The starting design is a nanobody that sits against a largely helical site on UPF0122 protein PBV87_13690, from Eubacteriales. Every structure and binding change here is a computational prediction, not an observation.

Target: MEKFVEVSYLYDFYESLLTDKQRDLLMRYYFDDLSLGELATTYNISRQSVFDTIKKAEQKMLDLESKLELWTKYVKQEKILTEVKDKLKQCSPLGETEKEKQLQEAIALLEQLSSEM

Starting design: QVQLQESGGGLVQAGGSLRLSCAASGTIDDIVRSGWYRQAPGKQREWVAGIFDDGATEYADFVKGRFTISRDNAKNTVFLQMNSLKPEDTAVYYCNRNIFLLSGREDPWGKGTQVTVSS

Predicted structure:
């Protein structure tokens, strides 16, 4: 289950950098639930060739993430943005002094996010 | 962490037979393929045979009909029966047992077992 989540994120960020064959076989295996045997039959190639192609695609995406960290950075940015939203939502029922505190904390989080981009 | 151990290699005369074993320590779930590879001195490692999650087997052309891959899932072991051995089959034989999605994990390789076929 979690392996499909990892592949989905890596694919969203890096699929355009895969070859057409790598992208197609990876997509059909993970997103269309086709087996190595079904793919081998569909593409008239060996199971070993299907396995090798998908494995190379996975390794390429992992290598790209190790260098570019797009998924890692996305998760961090989403965490900060969520905290900013929460602080802003908390302002509505507060008095003026507490509203200012929440606003300054939200601003500080946004400045942190900008400096990490 | 999974460790692989190959065994069953040795010296054999041409035409002879050997049976290689690859035992895994630890639990290996979601294996999509297990395979045997070989490497002769000065050559690149080459694929020999594979057995897949659906039970299908595949072989390199150079072993045509002489080798048989099998597995015992209960013992977490993969075998390579090698018959009609030739001097050209002399190499270190490695097993590899693979899952996809190697986030932070290396593919497990065994340390290899030497097969020497005398003429």
């Amino acid at each position: 289950m979690e392996k499909f989540v990892e592949v989905s994120y890596l694919y969203d960020f890096y699929e355009s950098l895969l070859t057409d064959k790598q992208r197609d076989l990876l997509m059909r295996y993970y997103f269309d639930d086709l087996s190595l045997g079904e793919l081998a039959t569909t593409y008239n190639i060996s199971r070993q060739s299907v396995f090798d192609t998908i494995k190379k695609a996975e390794q390429k995406m992992l290598d790209l993430e190790s260098k570019l960290e797009l998924w890692t950075k996305y998760v961090k940015q989403e965490k900060i943005l969520t905290e900013v939203k929460d602080k802003l939502k908390q302002c509505s029922p507060l008095g003026e002094t507490e509203k200012e505190k929440q606003l300054q904390e939200a601003i500080a989080l946004l400045e942190q996010l900008s400096s990490e981009m | 962490q999974v460790q692989l151990q190959e065994s069953g290699g040795g010296l054999v005369q041409a035409g002879g037979s050997l049976r290689l074993s690859c035992a895994a320590s630890g639990t290996i779930d979601d294996i999509v393929r297990s395979g045997w590879y070989r490497q002769a001195p000065g050559k690149q490692r080459e694929w020999v045979a594979g057995i897949f999650d659906d039970g299908a087997t595949e072989y390199a052309d150079f072993v045509k009909g002489r080798f048989t891959i099998s597995r015992d899932n209960a013992k977490n072991t993969v075998f390579l029966q090698m018959n009609s051995l030739k001097p050209e089959d002399t190499a270190v034989y490695y097993c590899n047992r693979n899952i996809f999605l190697l986030s932070g994990r290396e593919d497990p390789w065994g340390k290899g077992t030497q097969v020497t076929v005398s003429s």

Numbering is sequential along each chain, not by antibody convention. The binder's CDR2 gathers around target Arg47 and Gln48, CDR1 rests on target Phe51, and CDR3 reaches toward target Lys55 and Glu58. Each variant is made from, and compared with, the best so far: the working design. Mutated residues are always the binder's, and the partners they touch are the target's.

Problem: Arg33 in CDR1 rests on Phe51, while Phe52 in CDR2 covers Leu36, Arg47 and Gln48. What's the effect of R33M+F52N on binding?

Solution: Negative, and strongly so in the prediction. No reliable pose emerges, perhaps because a small amide cannot replace the ring's broad surface.

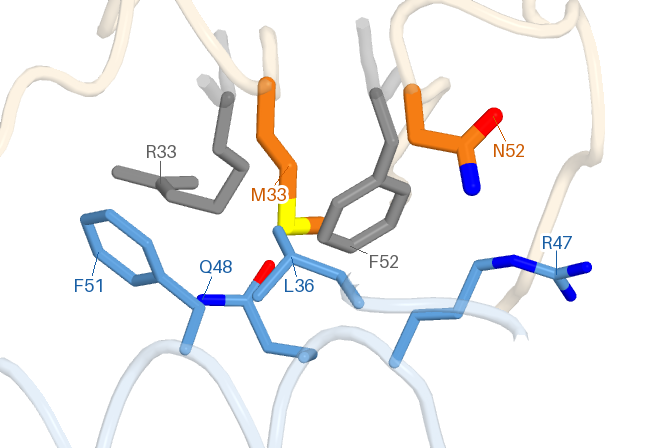
R33M+F52N beside target Leu36, Arg47, Gln48 and Phe51, with old side chains gray, new ones orange and target residues blue. These views use one predicted model apiece and draw its polar contacts as dashes; only those that persist from model to model count as bonds in the text.

Problem: Asn98 in CDR3 also touches Phe51. Could F52L+N98W cost the binder some of its grip?

Solution: Yes, the predicted grip loosens sharply, leaving placement uncertain. Leucine is hydrophobic but not flat, and tryptophan may crowd Phe51.

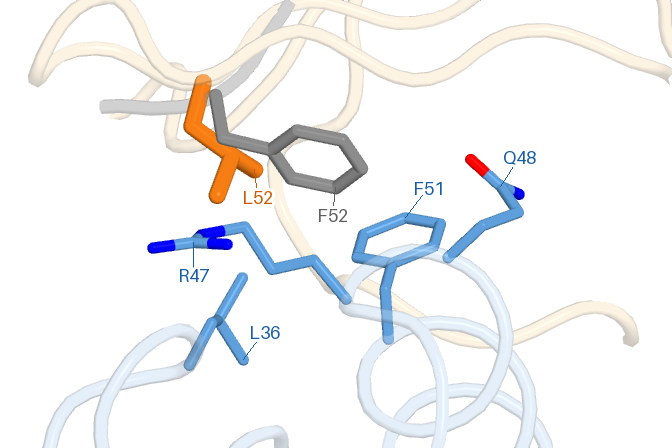
F52L, overlaid on the earlier pose, near target Leu36, Arg47 and Gln48.

Problem: Ala56 joins Phe52 against Arg47. Identify the impact of F52Q+A56S on binding strength.

Solution: Predicted strength decreases greatly, with no dependable pose. Both mutations add polarity where nonpolar packing may matter.

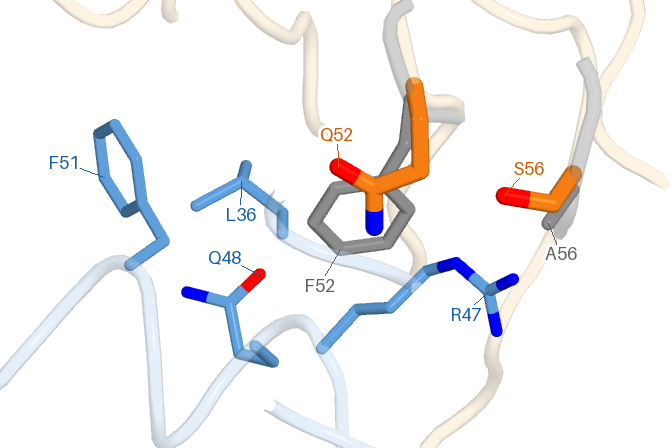
F52Q+A56S, overlaid on the earlier pose, around target Arg47.

Problem: Ser103 in CDR3 only grazes Glu6 and Leu62. What consequence does F52Q+S103Y have?

Solution: Modelled binding becomes much weaker, and the complex is again uncertain. Suspicion falls on the shared F52Q, though it is never tried alone.

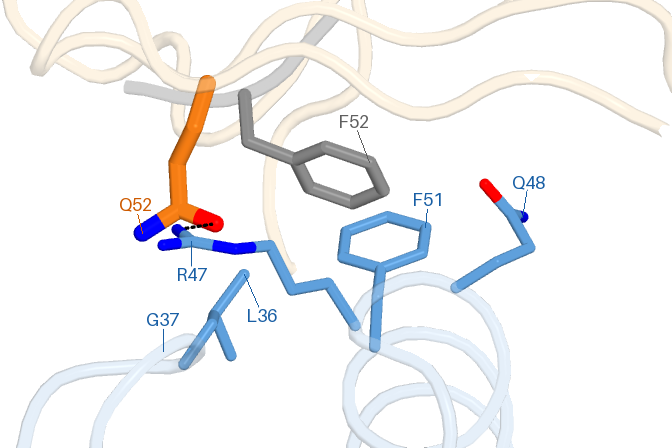
F52Q near target Leu36, Arg47 and Gln48.

Problem: Leu101 in CDR3 touches Val7 and hydrogen-bonds through its backbone to target Glu58. Classify predicted binding after F52E+L101M as increased, decreased or unchanged.

Solution: Decreased. Glu52 forms a salt bridge with Arg47 but leaves Gln48, while binder Arg33 engages both. Met101 adds packing on Glu6, Tyr30 and Glu58. These gains apparently cannot repay the lost ring.

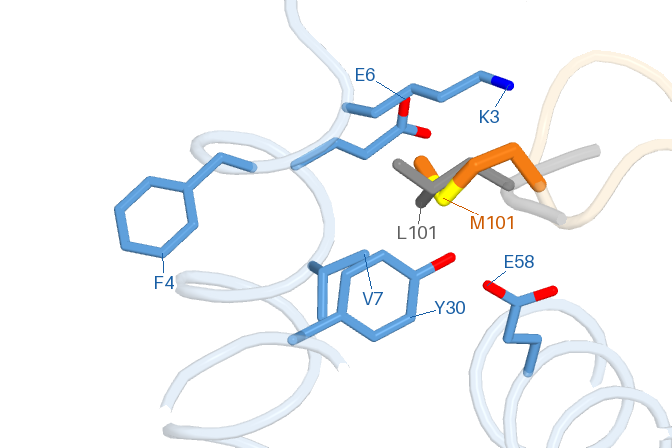
L101M among target Glu6, Val7, Tyr30 and Glu58.

Problem: Binder Glu58 lies against Ser46 and Arg47 and hydrogen-bonds to the backbone of Arg47 and Gln48. Phe100 nestles among target Tyr29, Leu36, Phe51, Ile54, Lys55 and Glu58. What happens to affinity with F52E+E58L+F100L+L101P?

Solution: Predicted affinity falls steeply, and no convincing pose remains. Both rings go, along with hydrogen-bonding groups, so blame cannot be assigned.

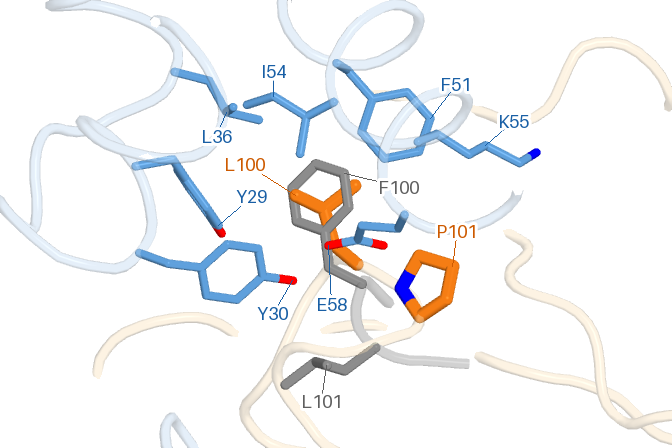
F100L+L101P near target Tyr29, Phe51, Lys55 and Glu58.

Problem: Asp54 in CDR2 forms a salt bridge with Arg47. What's the effect of R33N+D54F?

Solution: Negative, by a wide predicted margin. The binder finds no clear placement, possibly because Arg47 loses its charged partner.

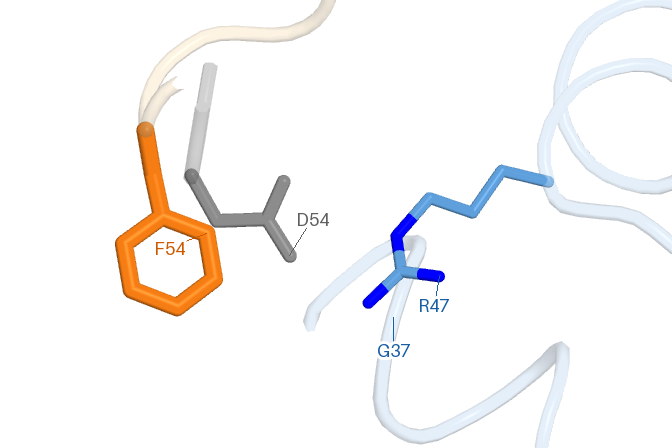
D54F, overlaid on the earlier pose, beside target Gly37 and Arg47.

Problem: Ile31 has no steady contact, whereas Val32, Arg33 and Asn98 all touch Phe51. Could I31V+V32M+R33V+N98D cost some grip?

Solution: No, the predicted grip tightens, and this becomes the working design. Met32 extends to Tyr29 and Leu36, Val33 stays on Phe51, and Asp98 pairs with Lys55. Binder Leu101 gains Lys55 and Gln59, and Leu102 gains Val7. Broader hydrophobic coverage may help, but the mutations share the credit.

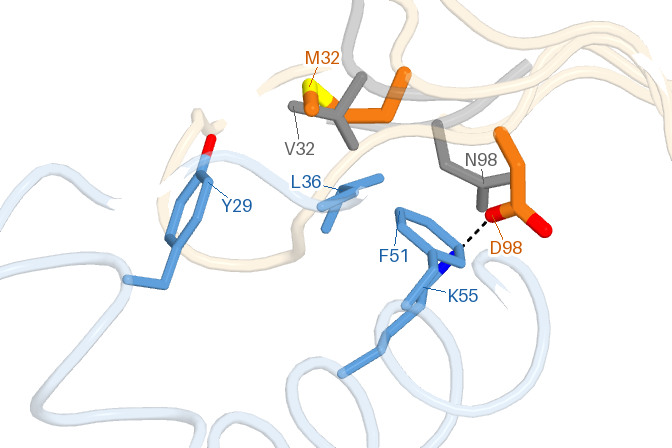
V32M+N98D with target Tyr29, Leu36, Phe51 and Lys55.

Problem: Leu101 now lies along target Lys55, Glu58, Gln59 and Leu62, and Asp107 in CDR3 pairs with Lys55. Identify the impact of L101I+D107L.

Solution: Predicted strength is essentially unaffected, so neither mutation is kept. Ile101 preserves the contacts. Leu107 makes no steady contact, but binder Glu106 takes up Lys55, plausibly compensating.

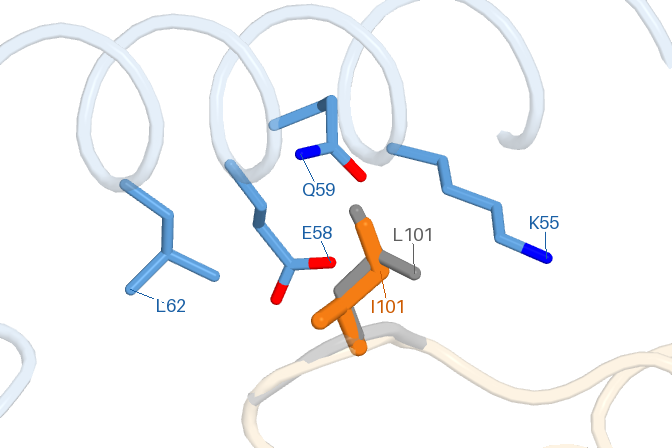
L101I against target Lys55, Glu58, Gln59 and Leu62.

Problem: Asp54 still pairs with Arg47, and Ser103 brushes Lys3. What consequence does D54G+S103V have?

Solution: Computed binding becomes far weaker, without a trustworthy pose. Glycine cannot form the salt bridge, which seems the likelier cause.

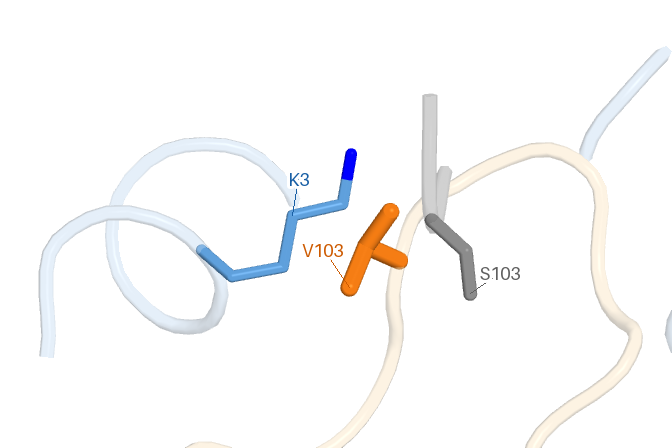
S103V beside target Lys3.

Problem: Val33 rests on Phe51, and Phe52 still spans Leu36, Arg47 and Gln48. Is binding increased, decreased or unchanged by V33P+F52E?

Solution: Greatly decreased in the model, with placement unresolved. Beyond the ring's loss, proline may distort CDR1.

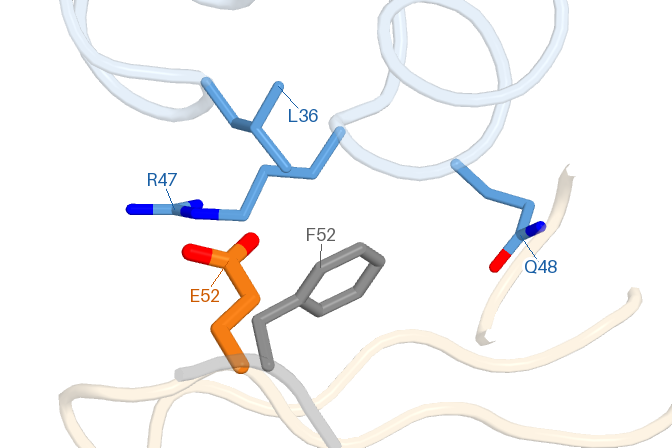
F52E, overlaid on the earlier pose, near target Leu36, Arg47 and Gln48.

Problem: Leu102 in CDR3 touches target Val7, Glu58 and Leu62. What happens to affinity with D54T+L102G?

Solution: Predicted affinity falls sharply, and no firm pose emerges. Removing the charge facing Arg47 or the hydrophobic side chain could each explain it.

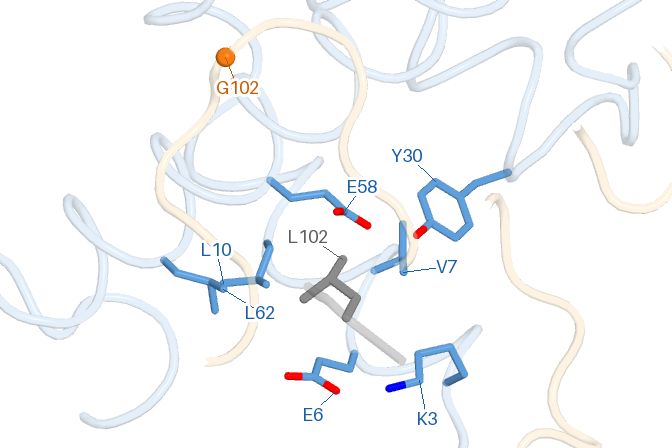
L102G, overlaid on the earlier pose, near target Val7, Glu58 and Leu62.

Problem: Met32 covers Tyr29, Leu36 and Phe51, while Asp98 touches Phe51 and pairs with Lys55. What's the effect of M32V+D98G?

Solution: Positive, the model predicts, making this the working design. Yet Val32 loses Tyr29, and Gly98 merely skims Phe51, without the salt bridge. The contacts do not explain the gain, though glycine might let CDR3 settle more comfortably.

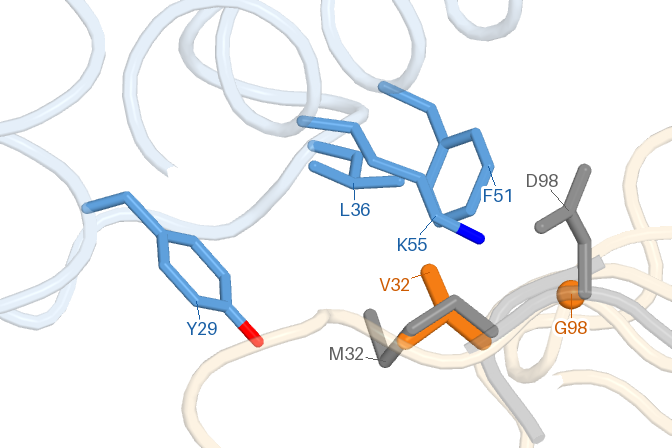
M32V+D98G with target Tyr29, Leu36, Phe51 and Lys55.

Problem: Val32 now touches Leu36 and Phe51, and Asp107 still pairs with Lys55. Could V32M+D107V cost some grip?

Solution: No, the modelled grip tightens, and both mutations carry forward. Met32 regains Tyr29, while Val107 has no steady contact. Binder Glu106 pairs with Lys55, Leu102 reaches Leu10, and Ser103 meets Tyr30. The extra packing probably helps, though neither mutation is isolated.

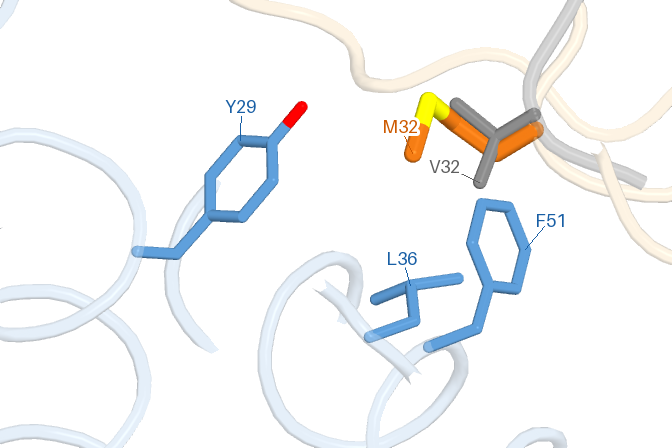
V32M against target Tyr29, Leu36 and Phe51.

Problem: Leu102 sits among target Val7, Leu10, Glu58 and Leu62, and Glu106 pairs with Lys55. Identify the impact of L102W+E106P.

Solution: Predicted strength decreases greatly. Trp102 moves to Lys3 and Tyr30, perhaps too large for the leucine's niche. Pro106 loses the salt bridge, and binder Phe100 and Leu101 slip off Lys55.

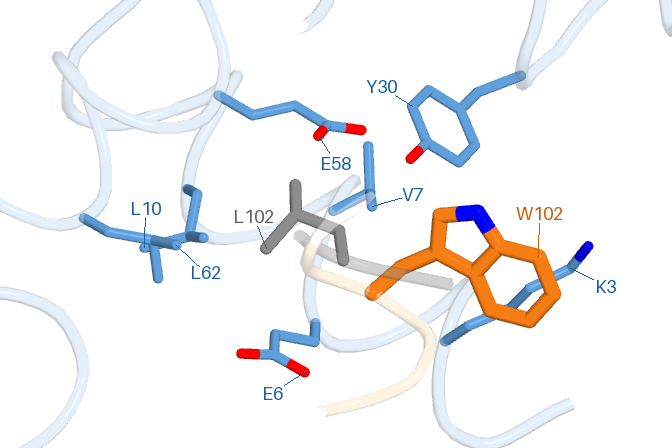
L102W with target Lys3, Val7, Leu10, Tyr30 and Leu62.

Problem: Phe100 fills its pocket beside Tyr29 and Phe51, and Leu101 lies between Lys55 and Leu62. What consequence does F100W+L101N have?

Solution: Modelled binding becomes much weaker. Trp100 hydrogen-bonds to Tyr29, and Asn101 to Lys55 and Gln59, but Asn101 abandons Leu62. Binder Met32 loses Tyr29, and Leu102 loses Leu10. The new hydrogen bonds seem a poor trade for hydrophobic fit.

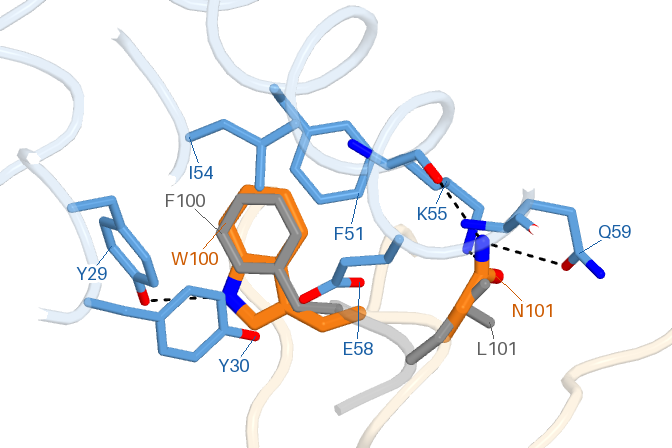
F100W+L101N near target Tyr29, Lys55 and Gln59.

Problem: Binder Phe52 and Glu58 both engage Arg47 and Gln48. Classify binding after F52V+E58D as increased, decreased or unchanged.

Solution: Decreased, heavily, in the prediction, with no credible pose. Valine covers less surface, and aspartate may fall short of the target backbone.

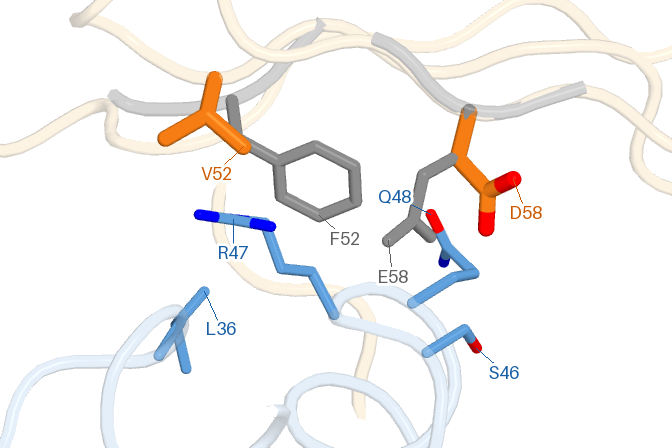
F52V+E58D, overlaid on the earlier pose, near target Ser46, Arg47 and Gln48.

Problem: Gly98 skims Phe51, while Ser103 touches Tyr30 and hydrogen-bonds through its backbone to Lys3. What happens to affinity with G98W+S103I?

Solution: Predicted affinity falls steeply. Trp98 presses on Phe51 and Lys55, and Ile103 only grazes Glu6. Binder Leu101 and Leu102 lose contacts with target Glu58, suggesting that added bulk displaces the loop.

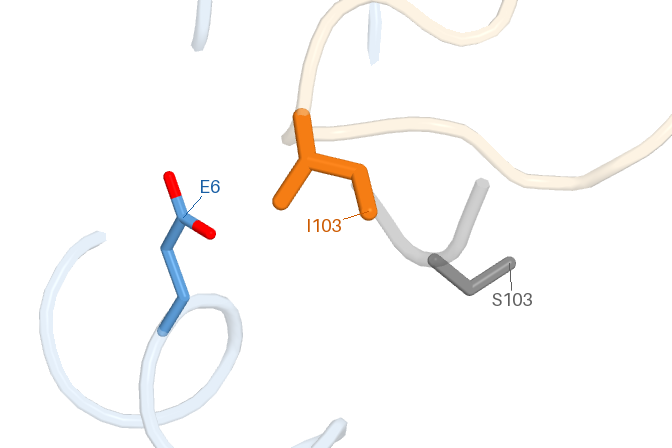
S103I near target Glu6, with the old binder overlaid on the new pose.

Problem: Val33 rests on Phe51, and Gly104 in CDR3 brushes Lys3. What's the effect of V33I+G104I?

Solution: Negative, with a large predicted loss. Ile33 keeps Phe51, but Ile104 finds no steady partner. Binder Phe52 loses Leu36, and Leu101 stops packing on Lys55 and Glu58. Either larger side chain might shift the fit.

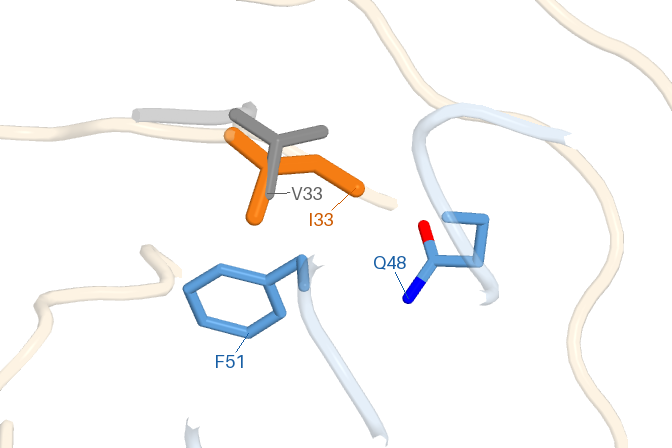
V33I beside target Gln48 and Phe51.

The best design carries I31V+V32M+R33V+N98G+D107V. It is predicted to bind far better than the start, with a confidently modelled interface.

Final design: QVQLQESGGGLVQAGGSLRLSCAASGTIDDVMVSGWYRQAPGKQREWVAGIFDDGATEYADFVKGRFTISRDNAKNTVFLQMNSLKPEDTAVYYCNRGIFLLSGREVPWGKGTQVTVSS

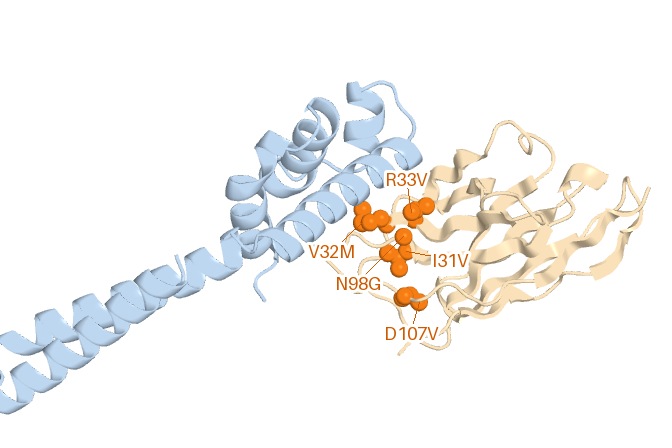
The final complex, with the target pale blue, the binder pale orange and side chains differing from the start as orange spheres.

What does this target want? Around its Arg47 and Gln48, the predictions favor the binder's aromatic Phe52 and acidic Asp54 and Glu58, supported by Ala56 and framework Trp47. Over its Tyr29, Leu36 and Phe51, they favor binder Phe100 and Met32, with compact Val33 on Phe51. Binder positions 101 and 102 suit medium-sized aliphatic side chains, and 98, 103 and 104 seem best kept small. Acidic binder residues, Glu106 and Asp30, meet target Lys55 and Lys3, while the acids at 98 and 107 appear dispensable.

Although every variant combines mutations, the predictions argue against replacing binder Phe52 or Asp54, enlarging the CDR3 tip, or trading hydrophobic packing for extra polar contacts.